# Editing a minibinder against a Microbacteriaceae GTP-binding protein

Target, a GTP-binding protein from Microbacteriaceae: LRIGRGRARGLAAGMGWQVALAGEAAPTSADGMGVHVFRDPRPFHPGRLHAAVAHDLVPGPVGRIVRSRGLVRLATRPATVGAWATAGDVLSLDPTAMRSWDADSPAGQEIAFVGEHLDGELLDRILGACLLGPAELVAGPAEWHGYADPFPAWDTEHRH

Starting binder, 64 residues: MKGLFPPETSKRLEELEKLAKKKEDEFKSAEDLAEFLWKNFEKFGISWDDIIRFIQIVKPKFKR

Predicted structure:
């Protein structure tokens, strides 16, 4: 997967995706097509997540991700919920209008993967390794701001 | 927690804090406590932003 430059997605589109995730009596096709949902309340370390996208989520042991969508929280960007989307070999990770303090914001990461022969346990392990560990969790946002964050910046309101 | 959180959030945080205090003697470090709180806050309807603030407020109060 490559990291693409994306545009902010509308809140209605994000809510529709969340409803689809919530309604998840997802069919498993006879052709090995399936759905796996990763969900965890802990924030992602953006450097580790970026590496996993580039190296571990490619077609291979995890299966072939056809499409994925969700909402994520990056430790380095704690105020804003990010929109995760993949199609083909491109990931977009864009800011949403949802703020961390909004009542409708998800508690943590929620990403649905649709694909062929998905190994959900391996997906959980790969993405779980990208979450902040115990020392990082206790450290808090003052320390998190210093973590390397290779994803494209979201500060579109300050484009001068 | 006076004025730091909305009233409904304060109530939910009190429930989480009570659970954390019941387990306080089982934690060997602030890292273990923080991991417990991060894994459990969702069950109490506490927001992501609020648990960040809550952990910074309460971590000095718990034993290592």
């Amino acid at each position: 997967l490559r990291i693409g430059r994306g545009r902010a997605r509308g809140l209605a589109a994000g809510m529709g995706w969340q409803v689809a995730l919530a309604g998840e009596a997802a069919p498993t096709s006879a052709d090995g097509m399936g759905v796996h949902v990763f969900r965890d309340p802990r924030p992602f370390h953006p450097g580790r997540l970026h590496a996993a996208v580039a190296h571990d989520l490619v077609p291979g042991p995890v299966g072939r991700i056809v499409r994925s969508r969700g909402l994520v929280r990056l430790a380095t960007r704690p105020a804003t919920v990010g929109a995760w989307a993949t199609a083909g070999d491109v990931l977009s990770l864009d800011p949403t209008a949802m703020r961390s303090w909004d009542a409708d914001s998800p508690a943590g990461q929620e990403i649905a993967f649709v694909g062929e022969h998905l190994d959900g346990e391996l997906l959980d392990r790969i993405l779980g390794a990208c979450l902040l560990g115990p020392a990082e969790l206790v450290a808090g946002p003052a320390e998190w701001h210093g973590y390397a964050d290779p994803f494209p910046a979201w500060d579109t309101e300050h484009r001068h | 927690m006076k004025g730091l959180f909305p009233p409904e959030t304060s109530k939910r945080l009190e429930e989480l804090e009570k659970l954390a205090k019941k387990k306080e003697d089982e934690f060997k470090s602030a890292e273990d406590l923080a991991e417990f709180l991060w894994k459990n806050f969702e069950k109490f309807g506490i927001s992501w932003d609020d648990i960040i603030r809550f952990i910074q407020i309460v971590k000095p109060k718990f034993k290592r």

The target site combines a largely nonpolar helical patch (P134, A135, L137, V138, P141, W144) with loops bearing P41, R42, P43, S100, W101 and A107, and a strand bearing R73. The binder meets it mainly with helices 2 and 3.

All structures and outcomes here are a model's predictions, plausible but untested by experiment. Each round edits the template, meaning the best design so far.

## Round 1

Problem: What does A34F do in binder helix 2?

Solution: Predicted binding is greatly reduced. The alanine rests against target L137 and V138, whereas with phenylalanine the binder cannot be placed reliably. The ring is probably too bulky for this space.

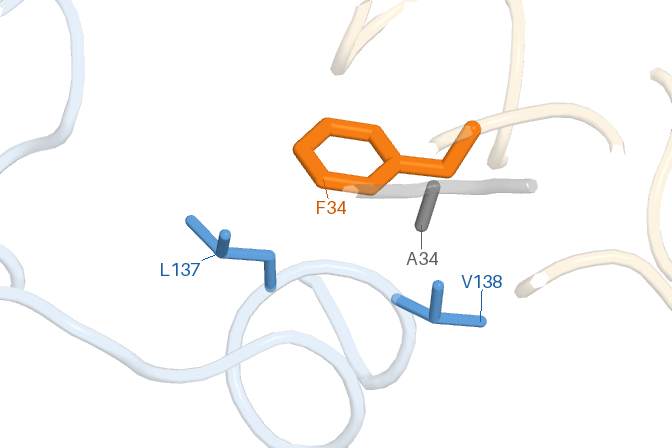
A34F beside target L137 and V138, with the old side chain gray, the new one orange and target residues blue. Dashes in these pictures mark polar contacts in a single prediction; the description keeps to bonds found in a majority of the models.

## Round 2

Problem: How does S47N, in the loop before binder helix 3, fare?

Solution: It ranks better and joins the template. Serine only grazes target S100, while asparagine also brushes W101. The longer polar side chain may reach this target loop more easily, though the contact remains light.

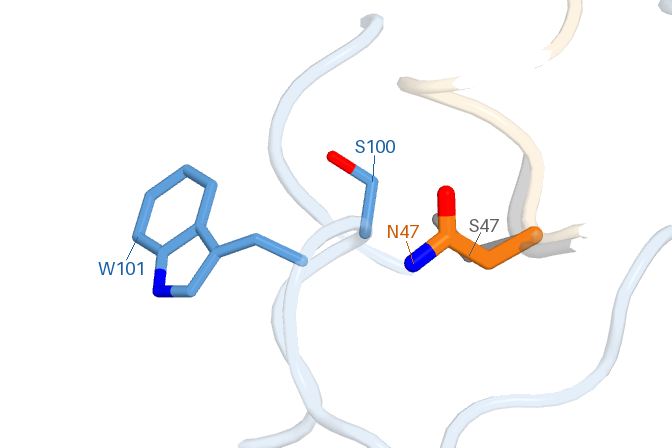
S47N with target S100 and W101.

## Round 3

Problem: What follows from W38Y in helix 2?

Solution: A weaker binder is expected, so W38 stays. Tryptophan spans target R42, P43, L137 and W144. Tyrosine lies against target P41 and R42 and hydrogen-bonds to the latter, but misses the helical patch, which binder A34 also leaves. The larger ring seems better at bridging loop and helix.

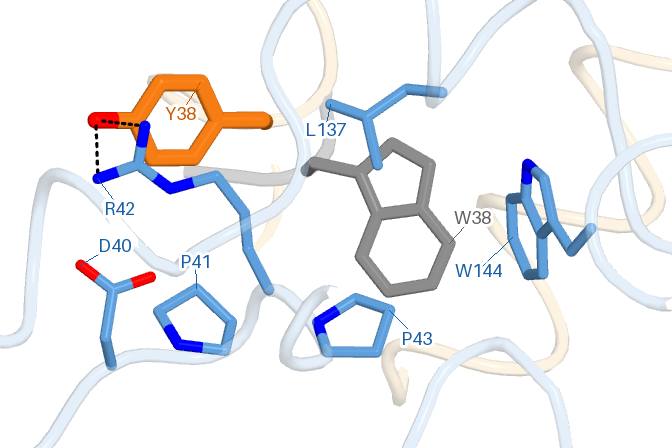
W38Y among target P41, R42, P43, L137 and W144.

## Round 4

Problem: What is the effect of W48I in helix 3?

Solution: It is predicted to be deleterious and is dropped. Tryptophan touches target P43, R73, P78, S100 and A107 and hydrogen-bonds to the A107 backbone. Of these, isoleucine reaches only R73. A new salt bridge from binder D49 to target R73 apparently cannot compensate.

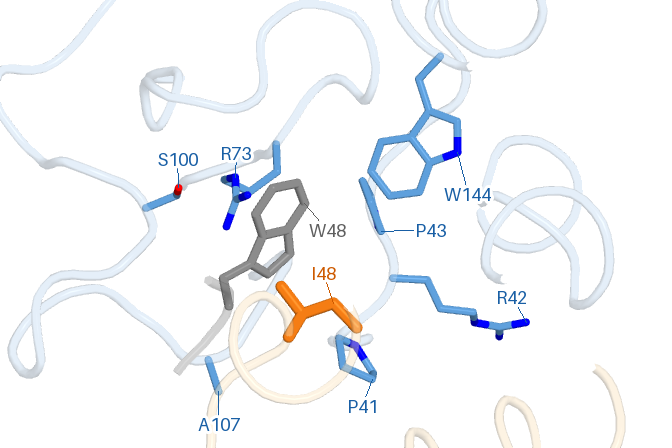
W48I with target P43, R73, S100 and A107.

## Round 5

Problem: How does E31F, in helix 2, compare with the template?

Solution: It ranks worse, and E31 remains. Both side chains contact target P134, A135 and V138, so the ring finds no new partner. Binder A34 meanwhile loses target L137, perhaps because the ring disturbs how the helix sits.

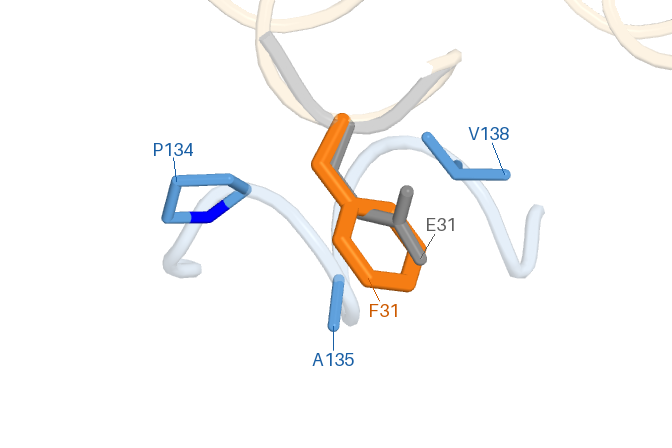
E31F against target P134, A135 and V138.

## Round 6

Problem: What happens with W48Y?

Solution: Predicted binding is improved, and Y48 is carried forward. Tyrosine retains target P43, R73, S100 and A107, giving up P78 and the hydrogen bond to A107. Binder D49 gains a backbone-to-backbone hydrogen bond with target S100, and binder A30 reaches target V138, although binder E35 and K39 lose some packing. The slimmer ring may let helix 3 settle against the target loop.

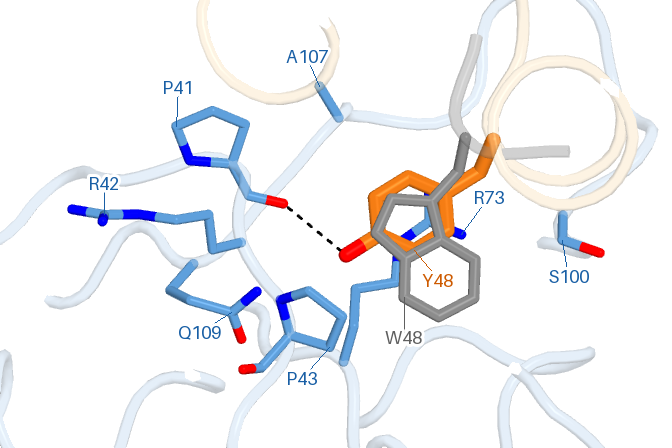
W48Y amid target P43, R73, S100 and A107.

## Round 7

Problem: What do K39E in helix 2 and Q56E in helix 3 do together?

Solution: The pair ranks far worse and is discarded. In the template, K39 sits near the similarly charged target R42, and Q56 hydrogen-bonds to the backbone of target V138. Reversing the charge near an arginine looks favorable on paper, yet no dependable binding arrangement emerges. Neither edit can be blamed individually.

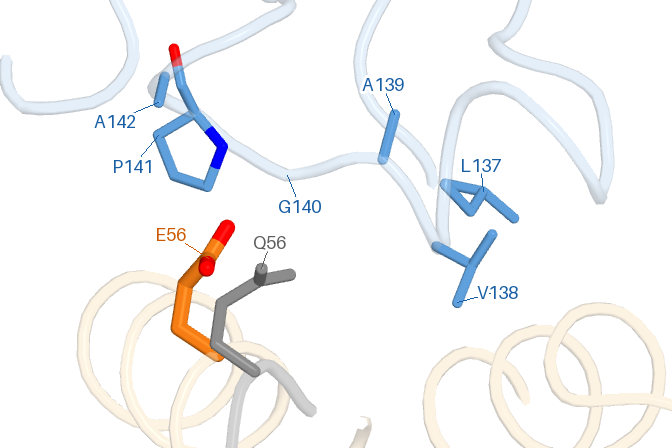
Q56E near target V138, G140 and P141.

## Round 8

Problem: How does E35N in helix 2 fare alongside I52Y in helix 3?

Solution: This is expected to be a much weaker binder, so the template stands. Asparagine trades a salt bridge with target R42 for a hydrogen bond and contact with P134. Isoleucine lies on target P141 and W144, while tyrosine meets G140 and P141. Binder Y48 and D49 also lose interactions with target S100. Lost charge, added bulk or both could be responsible.

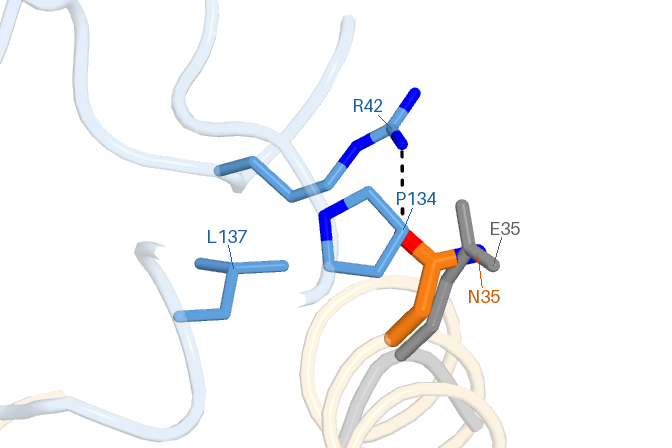
E35N with target R42, P134 and L137.

## Round 9

Problem: What comes of D49S with I52T, both in helix 3?

Solution: Predicted binding is reduced, and neither is kept. Serine still touches target S100 and W101 but lacks the backbone hydrogen bond to S100. Threonine still meets target P141 and W144 but offers less nonpolar surface. Binder A30 also leaves target V138. Either edit could account for the decline.

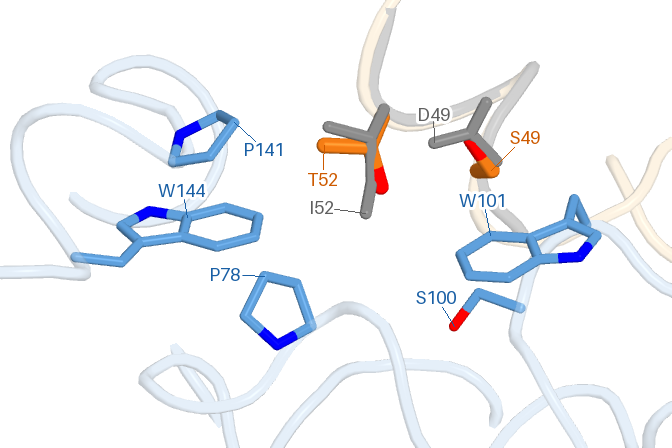
D49S and I52T with target S100, W101, P141 and W144.

## Round 10

Problem: What does I51Q do in helix 3?

Solution: It is predicted to be strongly deleterious, and I51 stays. The isoleucine has no consistent target contact, yet with glutamine the binder's placement becomes uncertain. Interface contacts do not explain this; I51 may support the binder's own fold.

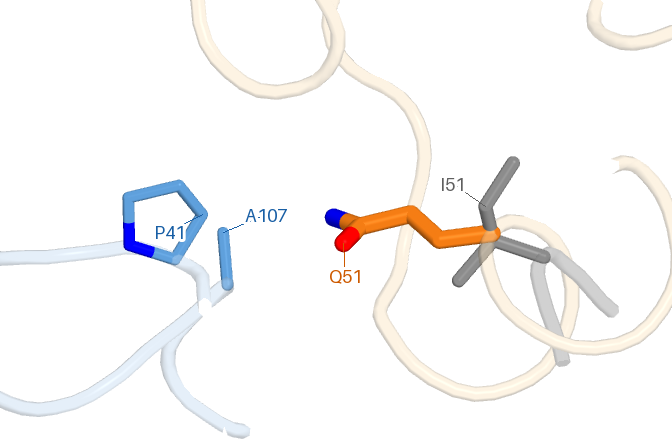
I51Q with target P41 and A107.

## Round 11

Problem: How does Y48M affect the design?

Solution: It ranks worse and is set aside. Methionine leaves target R73, S100 and A107, keeping P43 and adding P41, R42 and L137. The salt bridge between binder E35 and target R42 also disappears. A flexible chain seems not to hold the place that the ring occupies.

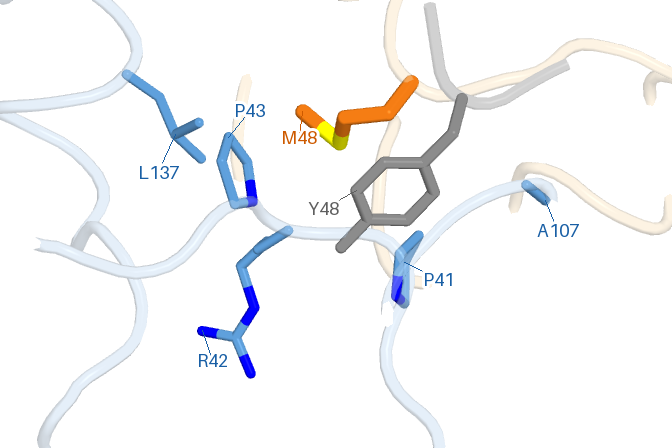
Y48M with target P41, R42, P43, A107 and L137, the old binder overlaid on the new pose.

## Round 12

Problem: What results from A34V with E35L in helix 2?

Solution: A stronger binder is expected, and both edits enter the template. Valine keeps alanine's partners, target L137 and V138, and may fill the space more snugly without phenylalanine's bulk. Leucine gives up the salt bridge and only skims target R42, P134 and L137. Elsewhere, binder K39 no longer sits close to target R42, binder Y48 gains target G108, and binder Q56 loses its hydrogen bond. The credit cannot be divided between the edits.

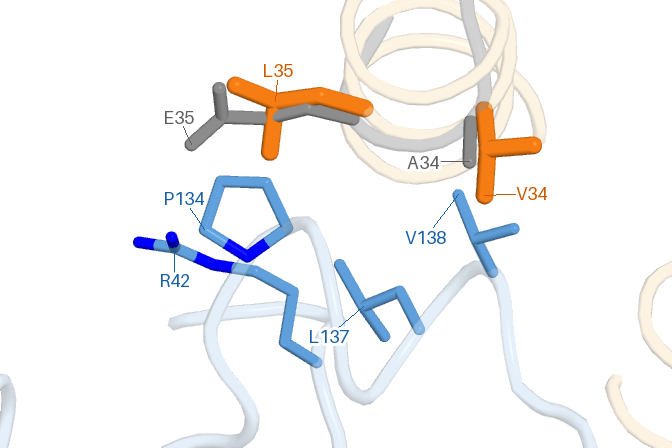
A34V and E35L beside target R42, P134, L137 and V138.

## Round 13

Problem: What is the effect of W38I?

Solution: Predicted binding is sharply reduced, so W38 remains. Isoleucine keeps target P41 and R42 but loses P43 and L137. The binder shifts, and its N47 parts from target W101. As with tyrosine here, the smaller side chain appears unable to span the site.

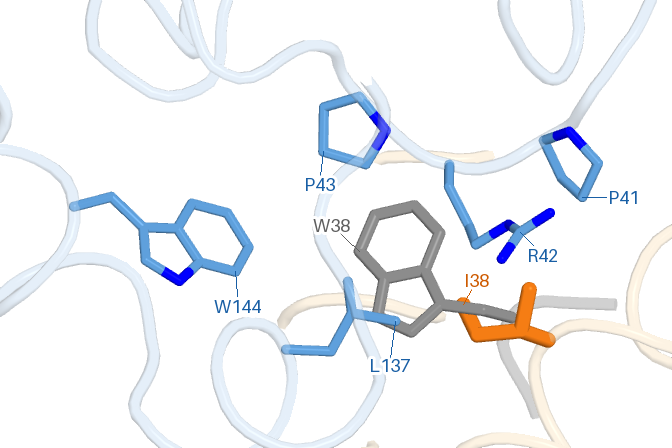
W38I among target P41, R42, P43, L137 and W144.

## Round 14

Problem: How does Y48I fare?

Solution: It ranks far worse and is dropped. In this template, Y48 touches target R73, S100, A107 and G108 and hydrogen-bonds to the backbones of P41 and S100. Isoleucine retains only R73, and binder N47 and D49 lose their hydrogen bonds to the target. The ring probably steadies its neighbors too.

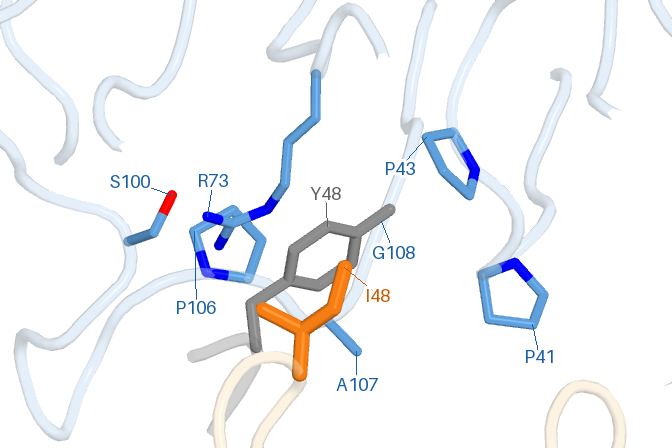
Y48I with target P41, R73, S100, A107 and G108.

## Round 15

Problem: What does Q56E do alone?

Solution: It is predicted to be beneficial and joins the template. Glutamine and glutamate both lie against target P141, so contacts do not explain the gain. The result casts suspicion on K39E in round 7, although binder Q56 had a hydrogen bond to lose in that earlier template.

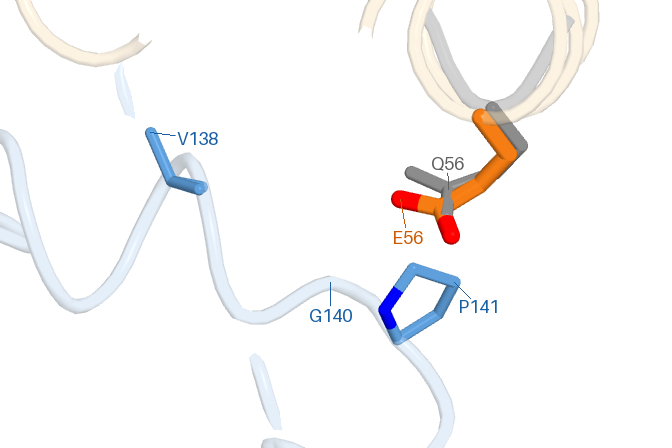
Q56E beside target V138, G140 and P141.

## Round 16

Problem: What happens when Y48Q accompanies K59S in helix 3?

Solution: A much weaker binder is expected, and neither edit is kept. The pair removes the ring lying against target R73, S100 and A107, along with the lysine that hydrogen-bonds to the backbone of target V138. No trustworthy complex emerges, and the two effects cannot be separated.

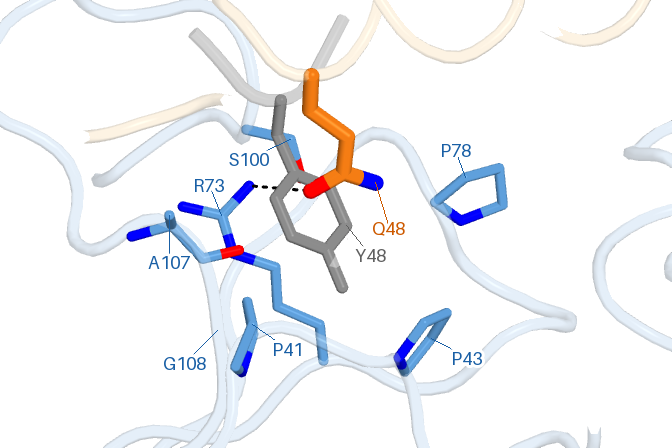
Y48Q with target P41, R73, S100 and A107.

## Round 17

Problem: How does Y48H compare with the template?

Solution: It ranks far worse, so Y48 stays. Histidine touches target R73 and hydrogen-bonds to the A107 backbone, but lacks tyrosine's bonds to target P41 and S100. Aromatic character alone seems insufficient when the ring is small and polar.

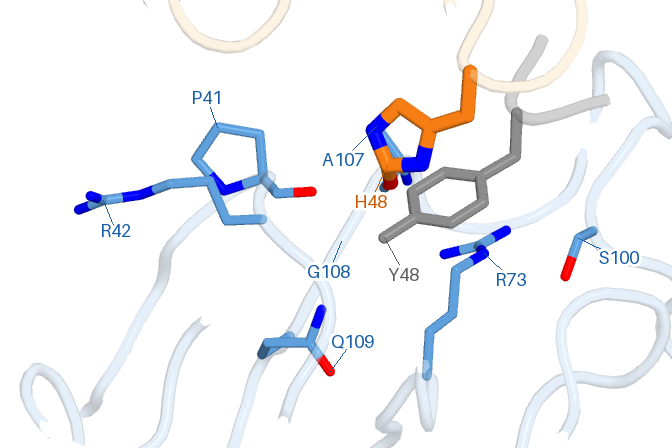
Y48H amid target P41, R73, S100 and A107.

## Round 18

Problem: What follows from D49H?

Solution: Predicted binding is essentially unchanged, and the template keeps D49. Histidine preserves the contacts with target S100 and W101, including the backbone hydrogen bond, although binder Y48 loses its bond to target P41. A negative charge appears unnecessary here.

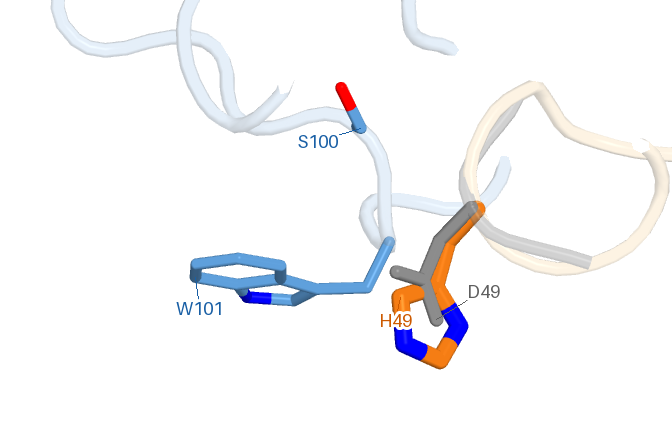
D49H with target S100 and W101.

## What this target wants

The best design carries A34V, E35L, S47N, W48Y and Q56E. It ranks far better than the start and has a confidently predicted interface.

Final sequence: MKGLFPPETSKRLEELEKLAKKKEDEFKSAEDLVLFLWKNFEKFGINYDDIIRFIEIVKPKFKR

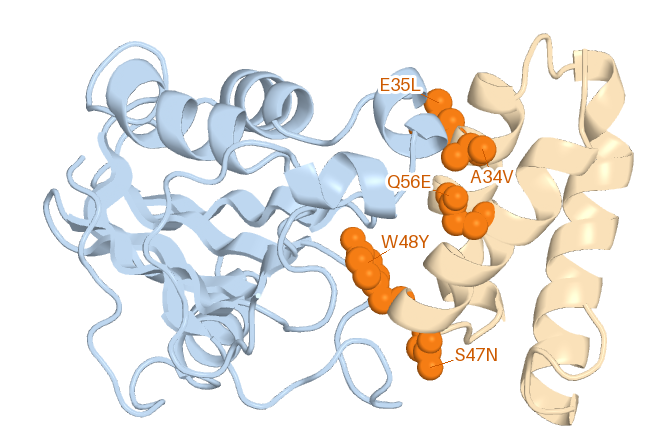
The final complex, with the target pale blue, the binder pale orange and side chains that differ from the start as orange spheres.

The predictions favor two large aromatic anchors on the binder. Tryptophan at 38 bridges the target's P41 to P43 loop and L137. Tyrosine at 48 lies against target R73, S100 and A107 while hydrogen-bonding to the target backbone, and it outranks tryptophan there.

Along the target's helical patch, the favored binder has a small nonpolar residue at 34 (valine, tried only together with L35), isoleucine at 52, glutamates at 31 and 56, and K59 bonding to the backbone of target V138. Beside target S100 and W101, the predictions favor asparagine at 47 and accept aspartate or histidine at 49, both of which keep the backbone hydrogen bond.

They argue against smaller side chains at binder position 38, aliphatic residues or histidine at 48, phenylalanine at 31 or 34, and glutamine in place of the nonpolar I51. K39E, E35N, I52Y, D49S, I52T, Y48Q and K59S also warrant caution, though each ranks worse only as part of a pair.